A phenylalanine in a loop, close to a helix rich in aspartates, is the most distinctive residue of this site on a DivIVA domain-containing protein from an unclassified Cellulomonas. The binder is a nanobody, numbered sequentially along its chain rather than by an antibody scheme. All structures and binding effects described here are computed, not measured.

Target, possibly one domain of the protein: MSRPAAQPISAAELRSTAVPRTRWREGYQTDQVDAAVERCVRAIDARAHGQRPELTADDVLALRFASTKFREGYDQDAVDDLLDRVVAALR

Starting nanobody: QVQLQESGGGLVQPGGSLRLSCAASGDIRLITRMGWYRQSPGKQRELVATISIFSGEDHVYSVKGRFTISRENAKNAWYLQMNSLKPEDTGVYYCHARLFSFGNSWGQGTQVTVSS

Backbone model:
């Protein structure tokens, strides 16, 4: 069974995306994800305007986030799915 | 394509330990997440543990505890360390890779039997 291909995300959609949170499962530290997403928004915007993006697709795949446990963090599956769409937008 | 090969399954007494290995080959740069799933007779396949390439840690506890998924990037290998095994842990354990652009790859599975 094949999964659908990741749809590239626009900067506008990424900017407006609310990432689900979790407290009971391991998540990602929200500050780290927020900072990375902001950089991704700028990179996608730059590429859309024919400018050199700050991050390449490979740079996004090199991002690493510290875990959260028994405190609020971003849902890891949701972040990973979102970044898959960012990588698709930057290729 | 990514090919996955599990090893390390077998028969173990309750309270014992096993370490499963998953070796990946092919276009391994496509892998964004690895997981271990298990399927007991008559039941649906369930997630045991998973680790993302975006995790800052090389070892992650399983959803229910007692097990740890880990990665060894230099060998393109992932492991499931299973401790304090119980008869209900008996089943076929599958390595799974989530691939960039939402592709998937599954290993053929390795049998784990915890006998009382």
């Amino acid at each position: 069974m094949s999964r659908p291909a990741a749809q590239p995300i626009s900067a506008a959609e990424l900017r407006s995306t609310a990432v689900p949170r979790t407290r009971w499962r391991e998540g990602y530290q929200t500050d780290q994800v927020d900072a990375a997403v902001e950089r991704c928004v700028r990179a996608i915007d730059a590429r859309a305007h024919g400018q050199r993006p700050e991050l390449t697709a490979d740079d996004v795949l090199a991002l690493r986030f510290a875990s959260t446990k028994f405190r609020e963090g971003y849902d890891q599956d949701a972040v990973d799915d979102l970044l898959d769409r960012v990588v698709a937008a930057l290729r | 394509q990514v090919q996955l090969q599990e090893s390390g399954g077998g028969l173990v007494q309750p309270g014992g330990s096993l370490r499963l290995s998953c070796a990946a080959s092919g276009d391994i740069r496509l892998i964004t997440r690895m997981g271990w799933y298990r399927q007991s007779p008559g039941k649906q396949r369930e997630l045991v543990a998973t680790i993302s390439i975006f995790s800052g840690e090389d070892h992650v506890y399983s959803v229910k505890g007692r097990f740890t998924i880990s990665r060894e990037n230099a060998k393109n290998a992932w492991y499931l360390q299973m401790n304090s095994l119980k008869p209900e842990d008996t089943g076929v354990y599958y390595c799974h890779a989530r691939l960039f652009s939402f592709g998937n790859s599954w290993g053929q599975g390795t049998q784990v039997t915890v006998s009382s």

Each trial mutates the working design, the best binder so far.

Trial 1 combines R33H, G56L, R98K and G103D. Arg33 in CDR1 forms salt bridges with target Asp77 and Asp80, and Arg98 in CDR3 with target Asp81 and Asp84. Gly56 in CDR2 and Gly103 in CDR3 hydrogen-bond through their backbones to target Phe65 and Arg3, respectively. The predicted result is a large regression from the working design. The variant cannot be placed reliably, but trading a positive charge for a negative one plausibly suits this acidic helix poorly.

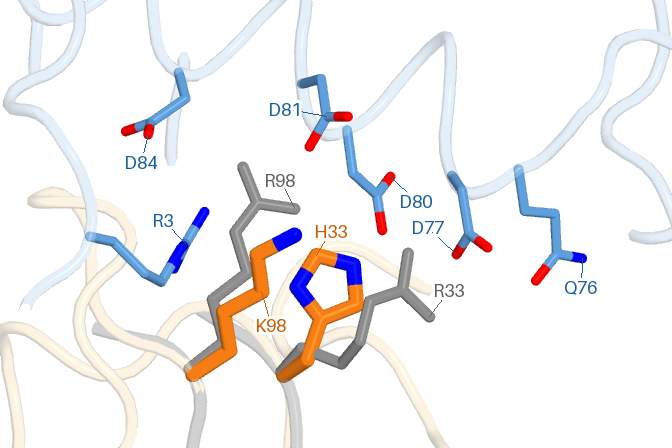
R98K and R33H laid onto the earlier pose near target Asp77, Asp80, Asp81 and Asp84, with old side chains gray, new ones orange and target residues blue. Throughout, dashed lines are the polar contacts of just the one model drawn; only those that persist from model to model count as bonds in the text.

Trial 2 is F54W in CDR2. Phe54 sits against target Leu61, Leu63, Phe65, Asp80 and Leu83 and pairs its backbone with that of Phe65. F54W leaves the nanobody a far stronger predicted binder and is carried forward. Trp54 keeps most of these contacts and adds a hydrogen bond to the backbone of target Val60. The indole probably fills this largely hydrophobic pocket better while supplying a donor that phenylalanine lacks.

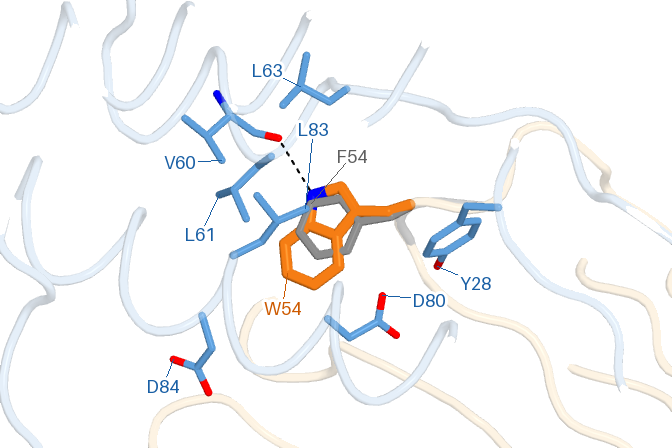
F54W among target Val60, Leu61, Leu63, Asp80 and Leu83.

Trial 3 makes R29Y, R33M, R98K and F102W. Arg29 in CDR1 has no steady contact, while Arg33 bonds to target Gln76, Asp77 and Asp80. Arg98 pairs with target Asp81, and Phe102 in CDR3 touches target Pro4 and Asp81. Owing to these mutations, the modelled complex weakens sharply. Lys98 keeps the salt bridge and Trp102 shifts to target Arg3, but Met33 only grazes the aspartates. Its missing charge is a likely cost.

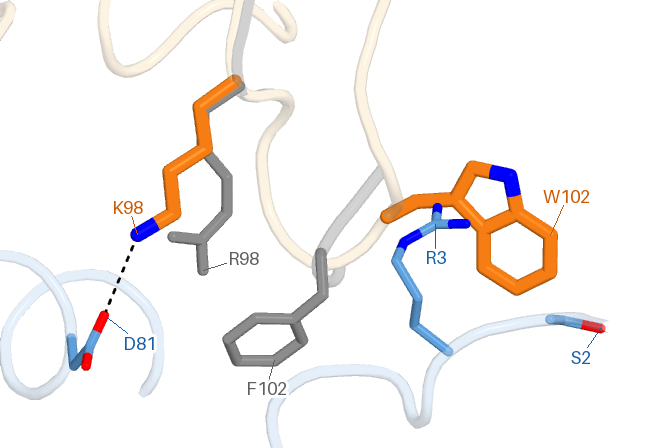
F102W and R98K near target Ser2, Arg3 and Asp81, with the old binder laid onto the new pose.

Trial 4 brings W54L, S55L, G56N and F100N. Trp54 fills the pocket, Ser55 brushes the target loop, Gly56 pairs with target Phe65, and Phe100 in CDR3 covers target Leu61, Asp84 and Val87. Following these changes, the nanobody is predicted to bind much more weakly. No dependable pose emerges, perhaps because both aromatic anchors disappear together.

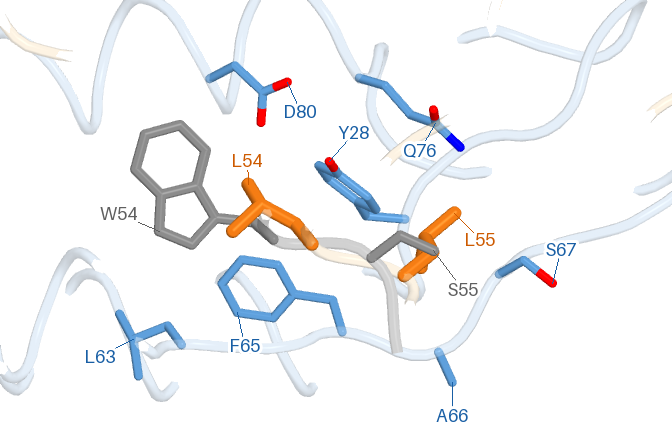
W54L and S55L near target Tyr28, Leu63, Phe65 and Ser67.

Trial 5 applies R33Q, S55G and F100E. Arg33 holds target Asp77 and Asp80, Ser55 makes only glancing contact, and Phe100 lies over target Leu61 and Val87. Against the working design, this is a steep predicted decline. The binding geometry is uncertain, but Glu100 would put a negative charge on a hydrophobic patch beside target Asp84, just as the charge at binder position 33 is removed.

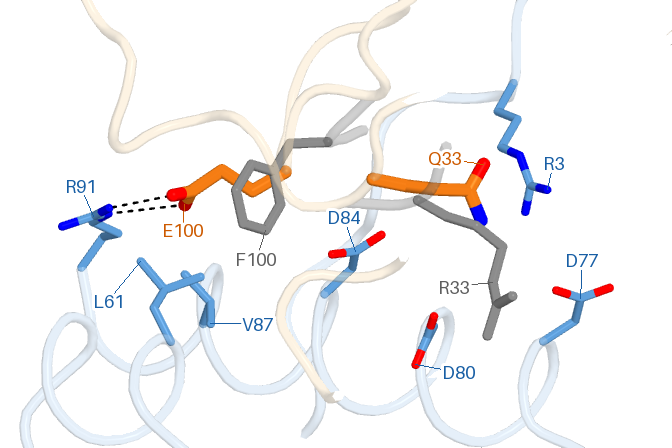
F100E and R33Q near target Leu61, Asp77, Asp80, Asp84 and Val87.

Trial 6 is I53V in CDR2, where Ile53 hydrogen-bonds through its backbone to target Arg64. The mutation leaves a much weaker binder in the prediction. Val53 keeps that bond, but binder Arg33 loses its hydrogen bond to target Gln76, and binder Glu57 loses those to target Ser67. Isoleucine may help shape the loop, though the contacts do not explain so large an effect.

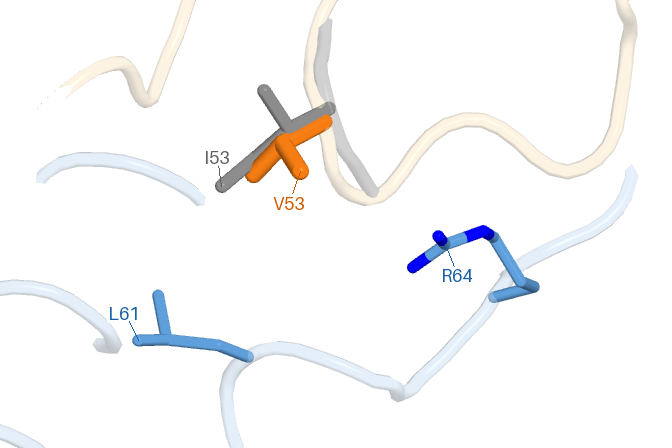
I53V beside target Leu61 and Arg64.

Trial 7 joins G56S, R98K and S101G. Gly56 pairs with the backbone of target Phe65, Arg98 bridges to target Asp81, and the backbone of Ser101 in CDR3 bonds to target Asp84. With these mutations the computed complex strengthens, and all three are carried forward. Lys98 and Gly101 preserve the existing bonds, while Ser56 rests against target Arg64 and adds a hydrogen bond to the Phe65 backbone. That extra grip may help, although its share is not isolated.

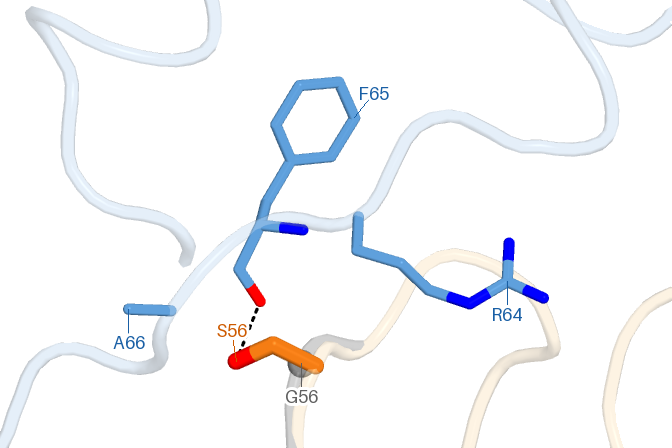
G56S beside target Arg64, Phe65 and Ala66.

Trial 8 makes I28V, E57T, F100L and F102G. Binder Ile28 in CDR1 has no steady contact, and Glu57 in CDR2 bonds to target Ser67 while lying near the like-charged target Glu26. Phe100 covers target Leu61, Asp84 and Val87, and Phe102 touches target Ala5, Asp81 and Asp84. Afterwards, predicted binding is about as strong as before, so the working design stays. Leu100 still covers Leu61 and Val87, while Thr57 and Gly102 hardly reach the target. Relief of charge repulsion may offset the lost contacts.

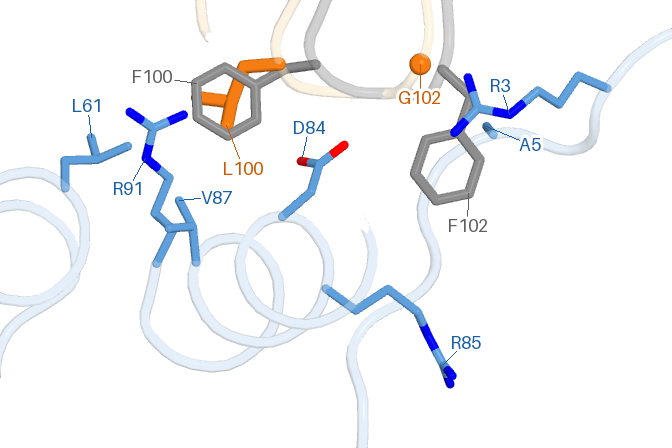
F100L and F102G near target Ala5, Leu61, Asp84 and Val87.

Trial 9 is W54T. Trp54 bonds to the backbone of target Val60 and nestles against target Leu63, Phe65, Asp80 and Leu83. The prediction is a large step down from the working design. No reliable pose is found, and threonine is presumably too small to fill the pocket.

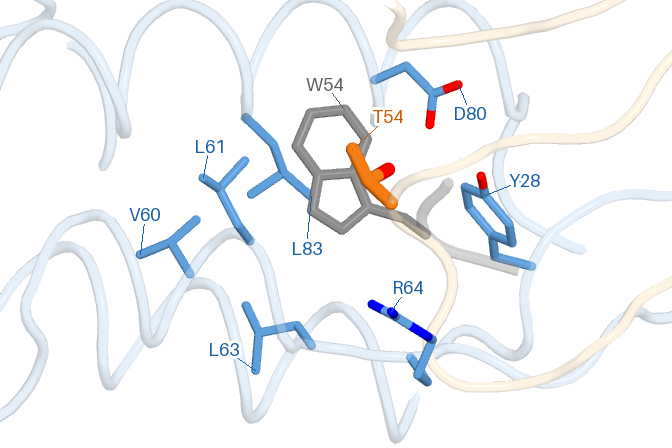
W54T laid onto the earlier pose among target Val60, Leu63, Asp80 and Leu83.

Trial 10 alters CDR3 with K98N, F100Q and F102I. Lys98 pairs with target Asp81, Phe100 covers target Leu61 and Val87, and Phe102 touches target Ala5, Asp81 and Asp84. These mutations leave a weaker predicted binder. Asn98 bonds to target Arg3 and Gln100 to target Arg91 and the Asp84 backbone, while Ile102 makes little contact. The new hydrogen bonds apparently do not repay the lost salt bridge and hydrophobic cover.

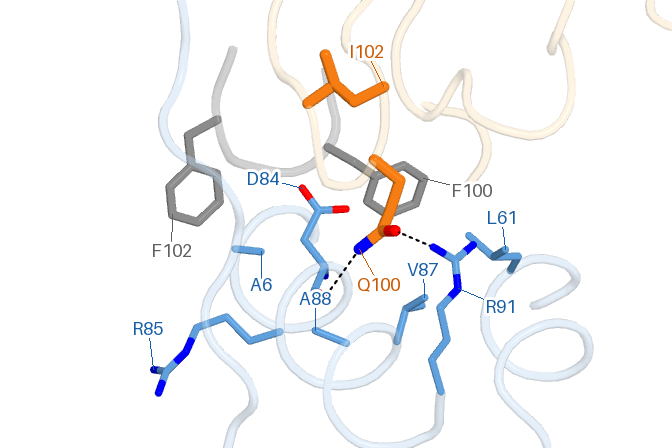
F100Q and F102I near target Leu61, Asp84, Val87 and Arg91.

Trial 11 introduces R33Y, W54F, S55Y and S56Y. Arg33 holds target Asp77 and Asp80, Trp54 occupies the pocket, Ser55 skims the target loop, and Ser56 bonds to target Phe65. Owing to this set, the complex is predicted to weaken greatly. Its pose is unresolved, but the set undoes the tryptophan gain, removes a charge and may crowd the interface.

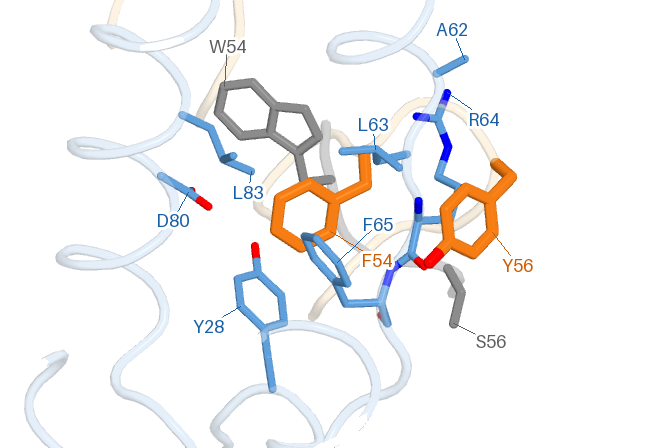
W54F and S56Y laid onto the earlier pose near target Leu63, Arg64, Phe65 and Leu83.

Trial 12 is N104S, at a CDR3 position with no steady target contact. Following it, modelled binding is about as strong as before, and the mutation is not kept. Ser104 also stays clear of the target, which probably explains the indifference.

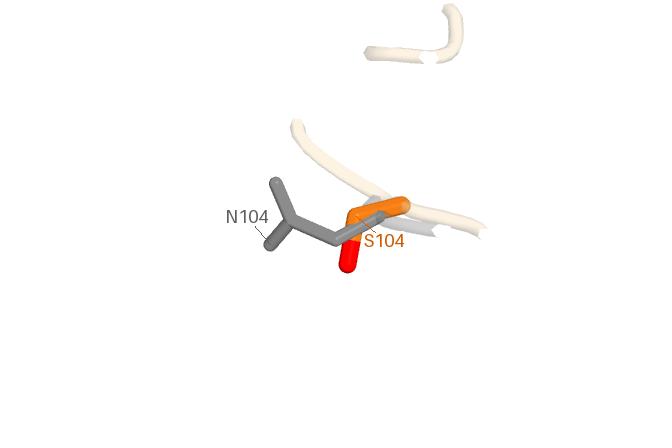
N104S, with no target residue close enough to be drawn.

Trial 13 is T32L in CDR1, where Thr32 just grazes target Asp80. The prediction shows essentially no change from the working design, which is retained. Leu32 reaches target Asp84, but binder Phe100 loses target Val87 and binder Phe102 loses Asp84, so gains and losses may cancel.

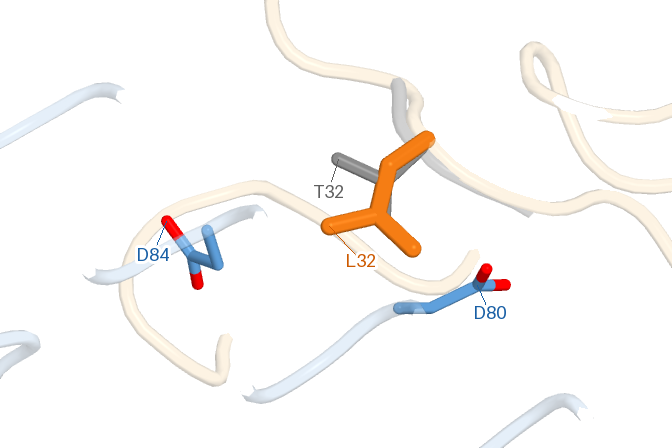
T32L beside target Asp80 and Asp84.

Trial 14 combines R33N, S56K, F100Y and F102R. Arg33 bridges to target Asp77 and Asp80, and Ser56 bonds to target Phe65. Phe100 covers target Leu61 and Val87, and Phe102 touches target Ala5, Asp81 and Asp84. The combination leaves a binder expected to be weaker. Lys56 keeps the backbone pairing but not the extra hydrogen bond, and Tyr100 moves from Leu61 toward target Ala88. Asn33 loses the salt bridges and Arg102 forms none, suggesting that positive charge helps only where it meets an aspartate.

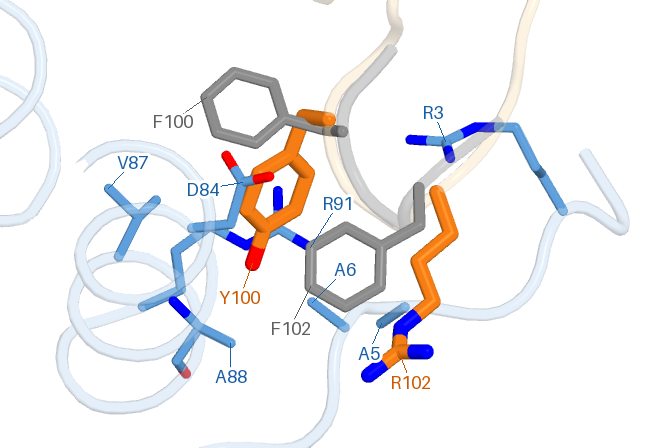
F100Y and F102R near target Arg3, Asp84, Val87 and Ala88.

Trial 15 makes R33Q, L99N and F102Y. Arg33 engages target Gln76, Asp77 and Asp80, Leu99 in CDR3 brushes target Asp84, and Phe102 touches target Ala5, Asp81 and Asp84. With these changes the predicted complex weakens. Asn99 remains peripheral and Tyr102 meets target Ala6 and Asp81. Gln33 offers a neutral hydrogen bond to Asp77, probably a poor substitute for salt bridges.

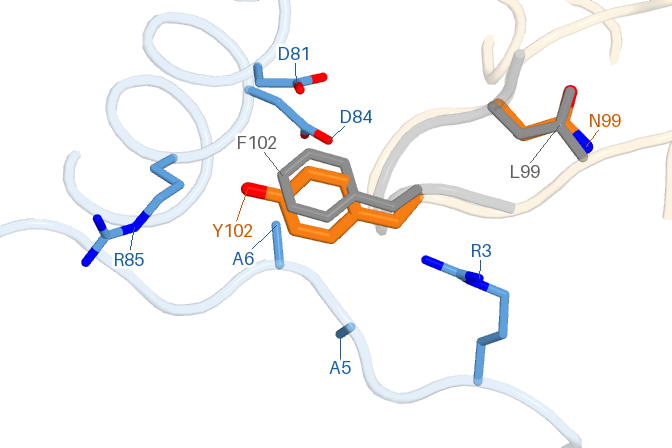
F102Y and L99N near target Ala5, Ala6, Asp81 and Asp84.

Trial 16 brings I28V, T32L, S55V and F102G. Binder Ile28 makes no steady contact, Thr32 grazes target Asp80, Ser55 skims target Tyr28 and the Phe65 loop, and Phe102 touches target Ala5, Asp81 and Asp84. Following these mutations, the nanobody is predicted to bind more strongly, and all four are carried forward. Leu32 lies against Asp80 and Asp84, Val55 meets the Tyr28 ring, and Gly102 gives up most contact. Only S55V is absent from the earlier neutral trials, so its hydrophobic contact is a plausible contributor, though never tested alone.

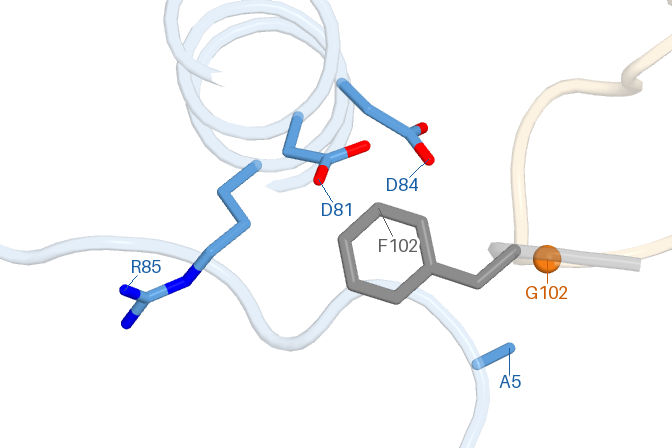
F102G near target Ala5, Asp81, Asp84 and Arg85.

Trial 17 applies L99D, F100Y and G101Y. Leu99 brushes target Asp84, Phe100 covers target Leu61, Asp84 and Val87, and Gly101 bonds through its backbone to Asp84. This is a predicted regression from the working design. Tyr100 keeps Leu61 and Val87, but Asp99 makes no steady contact, Tyr101 loses the backbone bond, and binder Leu32 leaves the helix. These losses seem to outweigh new salt bridges from binder Arg33 to target Asp81 and Asp84.

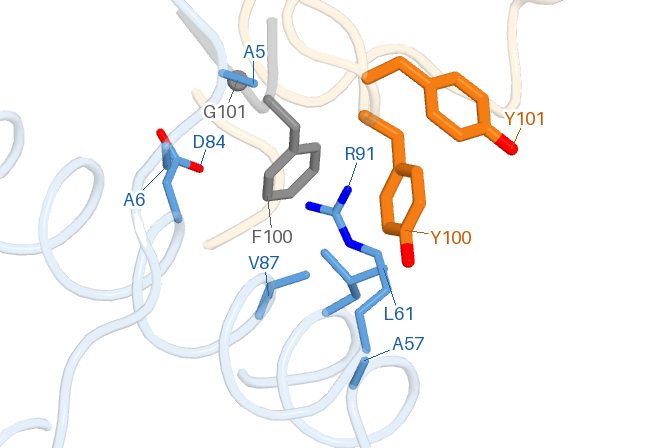
F100Y and G101Y near target Ala5, Leu61, Asp84, Val87 and Arg91.

Trial 18 makes S56L, F100W and G101A. Ser56 bonds to target Phe65, Phe100 covers target Leu61 and Val87, and Gly101 bonds to target Asp84. They leave a far weaker predicted binder. Ala101 keeps its bond and Leu56 its backbone pairing, but serine's extra hydrogen bond is gone. Trp100 abandons the hydrophobic patch for target Arg91, perhaps because it is too bulky.

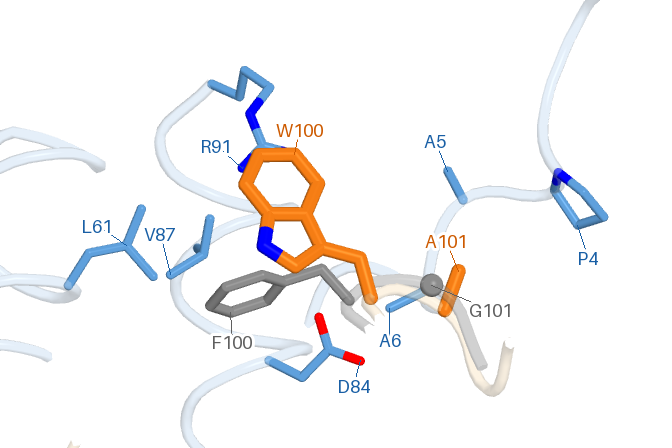
F100W and G101A near target Ala5, Leu61, Asp84, Val87 and Arg91.

Trial 19 combines I53V, G101S and G102N. The backbones of Ile53 and Gly101 bond to target Arg64 and Asp84, respectively, and Gly102 lightly touches Asp84. Owing to these mutations, the modelled complex weakens. Both backbone bonds survive, Ser101 meets target Ala5 and Asn102 only skims the surface, so the contacts explain little. I53V is the main suspect, given its predicted cost alone.

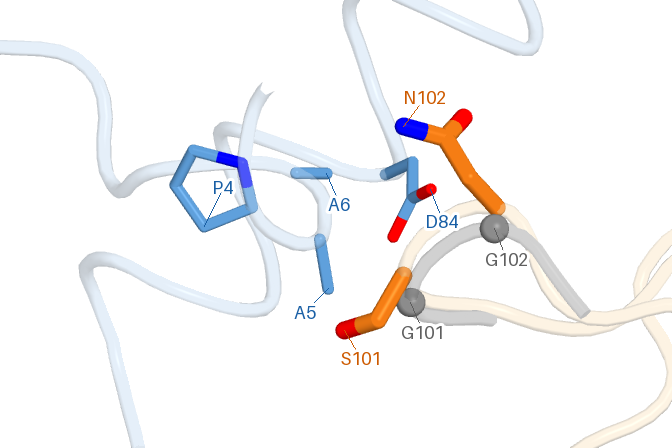
G101S and G102N near target Pro4, Ala5, Ala6 and Asp84.

The best design overall comes from trial 16 and carries I28V, T32L, F54W, S55V, G56S, R98K, S101G and F102G. Its interface is modelled with confidence, and it is predicted to bind far better than the starting nanobody.

Final nanobody: QVQLQESGGGLVQPGGSLRLSCAASGDVRLILRMGWYRQSPGKQRELVATISIWVSEDHVYSVKGRFTISRENAKNAWYLQMNSLKPEDTGVYYCHAKLFGGGNSWGQGTQVTVSS

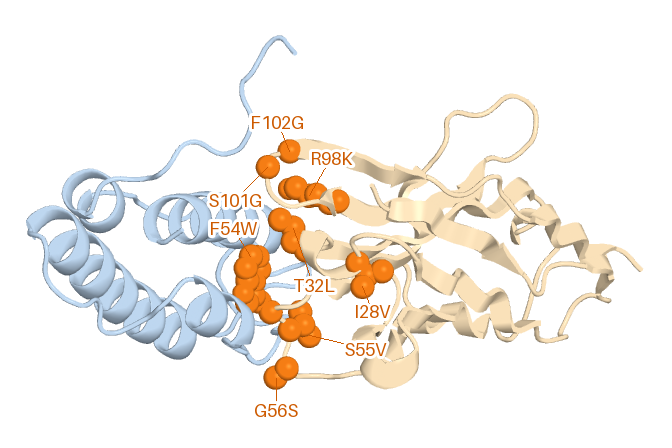
The final complex, with the target pale blue, the binder pale orange and side chains that differ from the start as orange spheres.

For this target, the predictions favor tryptophan at binder position 54, filling the pocket of target Leu63, Phe65 and Leu83 and bonding to the Val60 backbone. Around it they favor isoleucine at 53 and, less certainly, valine at 55 against target Tyr28 and serine at 56 along the Phe65 backbone.

On the acidic helix, they favor arginine at binder position 33 for target Asp77 and Asp80, and a positive residue at 98 for target Asp81. Every variant lacking either charge fares worse in the predictions, though always alongside other mutations. Binder position 100 suits phenylalanine, or possibly leucine, over target Leu61 and Val87. A small residue at 101 preserves the backbone bond to target Asp84, while 102 needs no large side chain.

The predictions argue against shrinking binder residues 53 or 54, removing the charges that face the aspartates, and placing polar or oversized side chains at 100.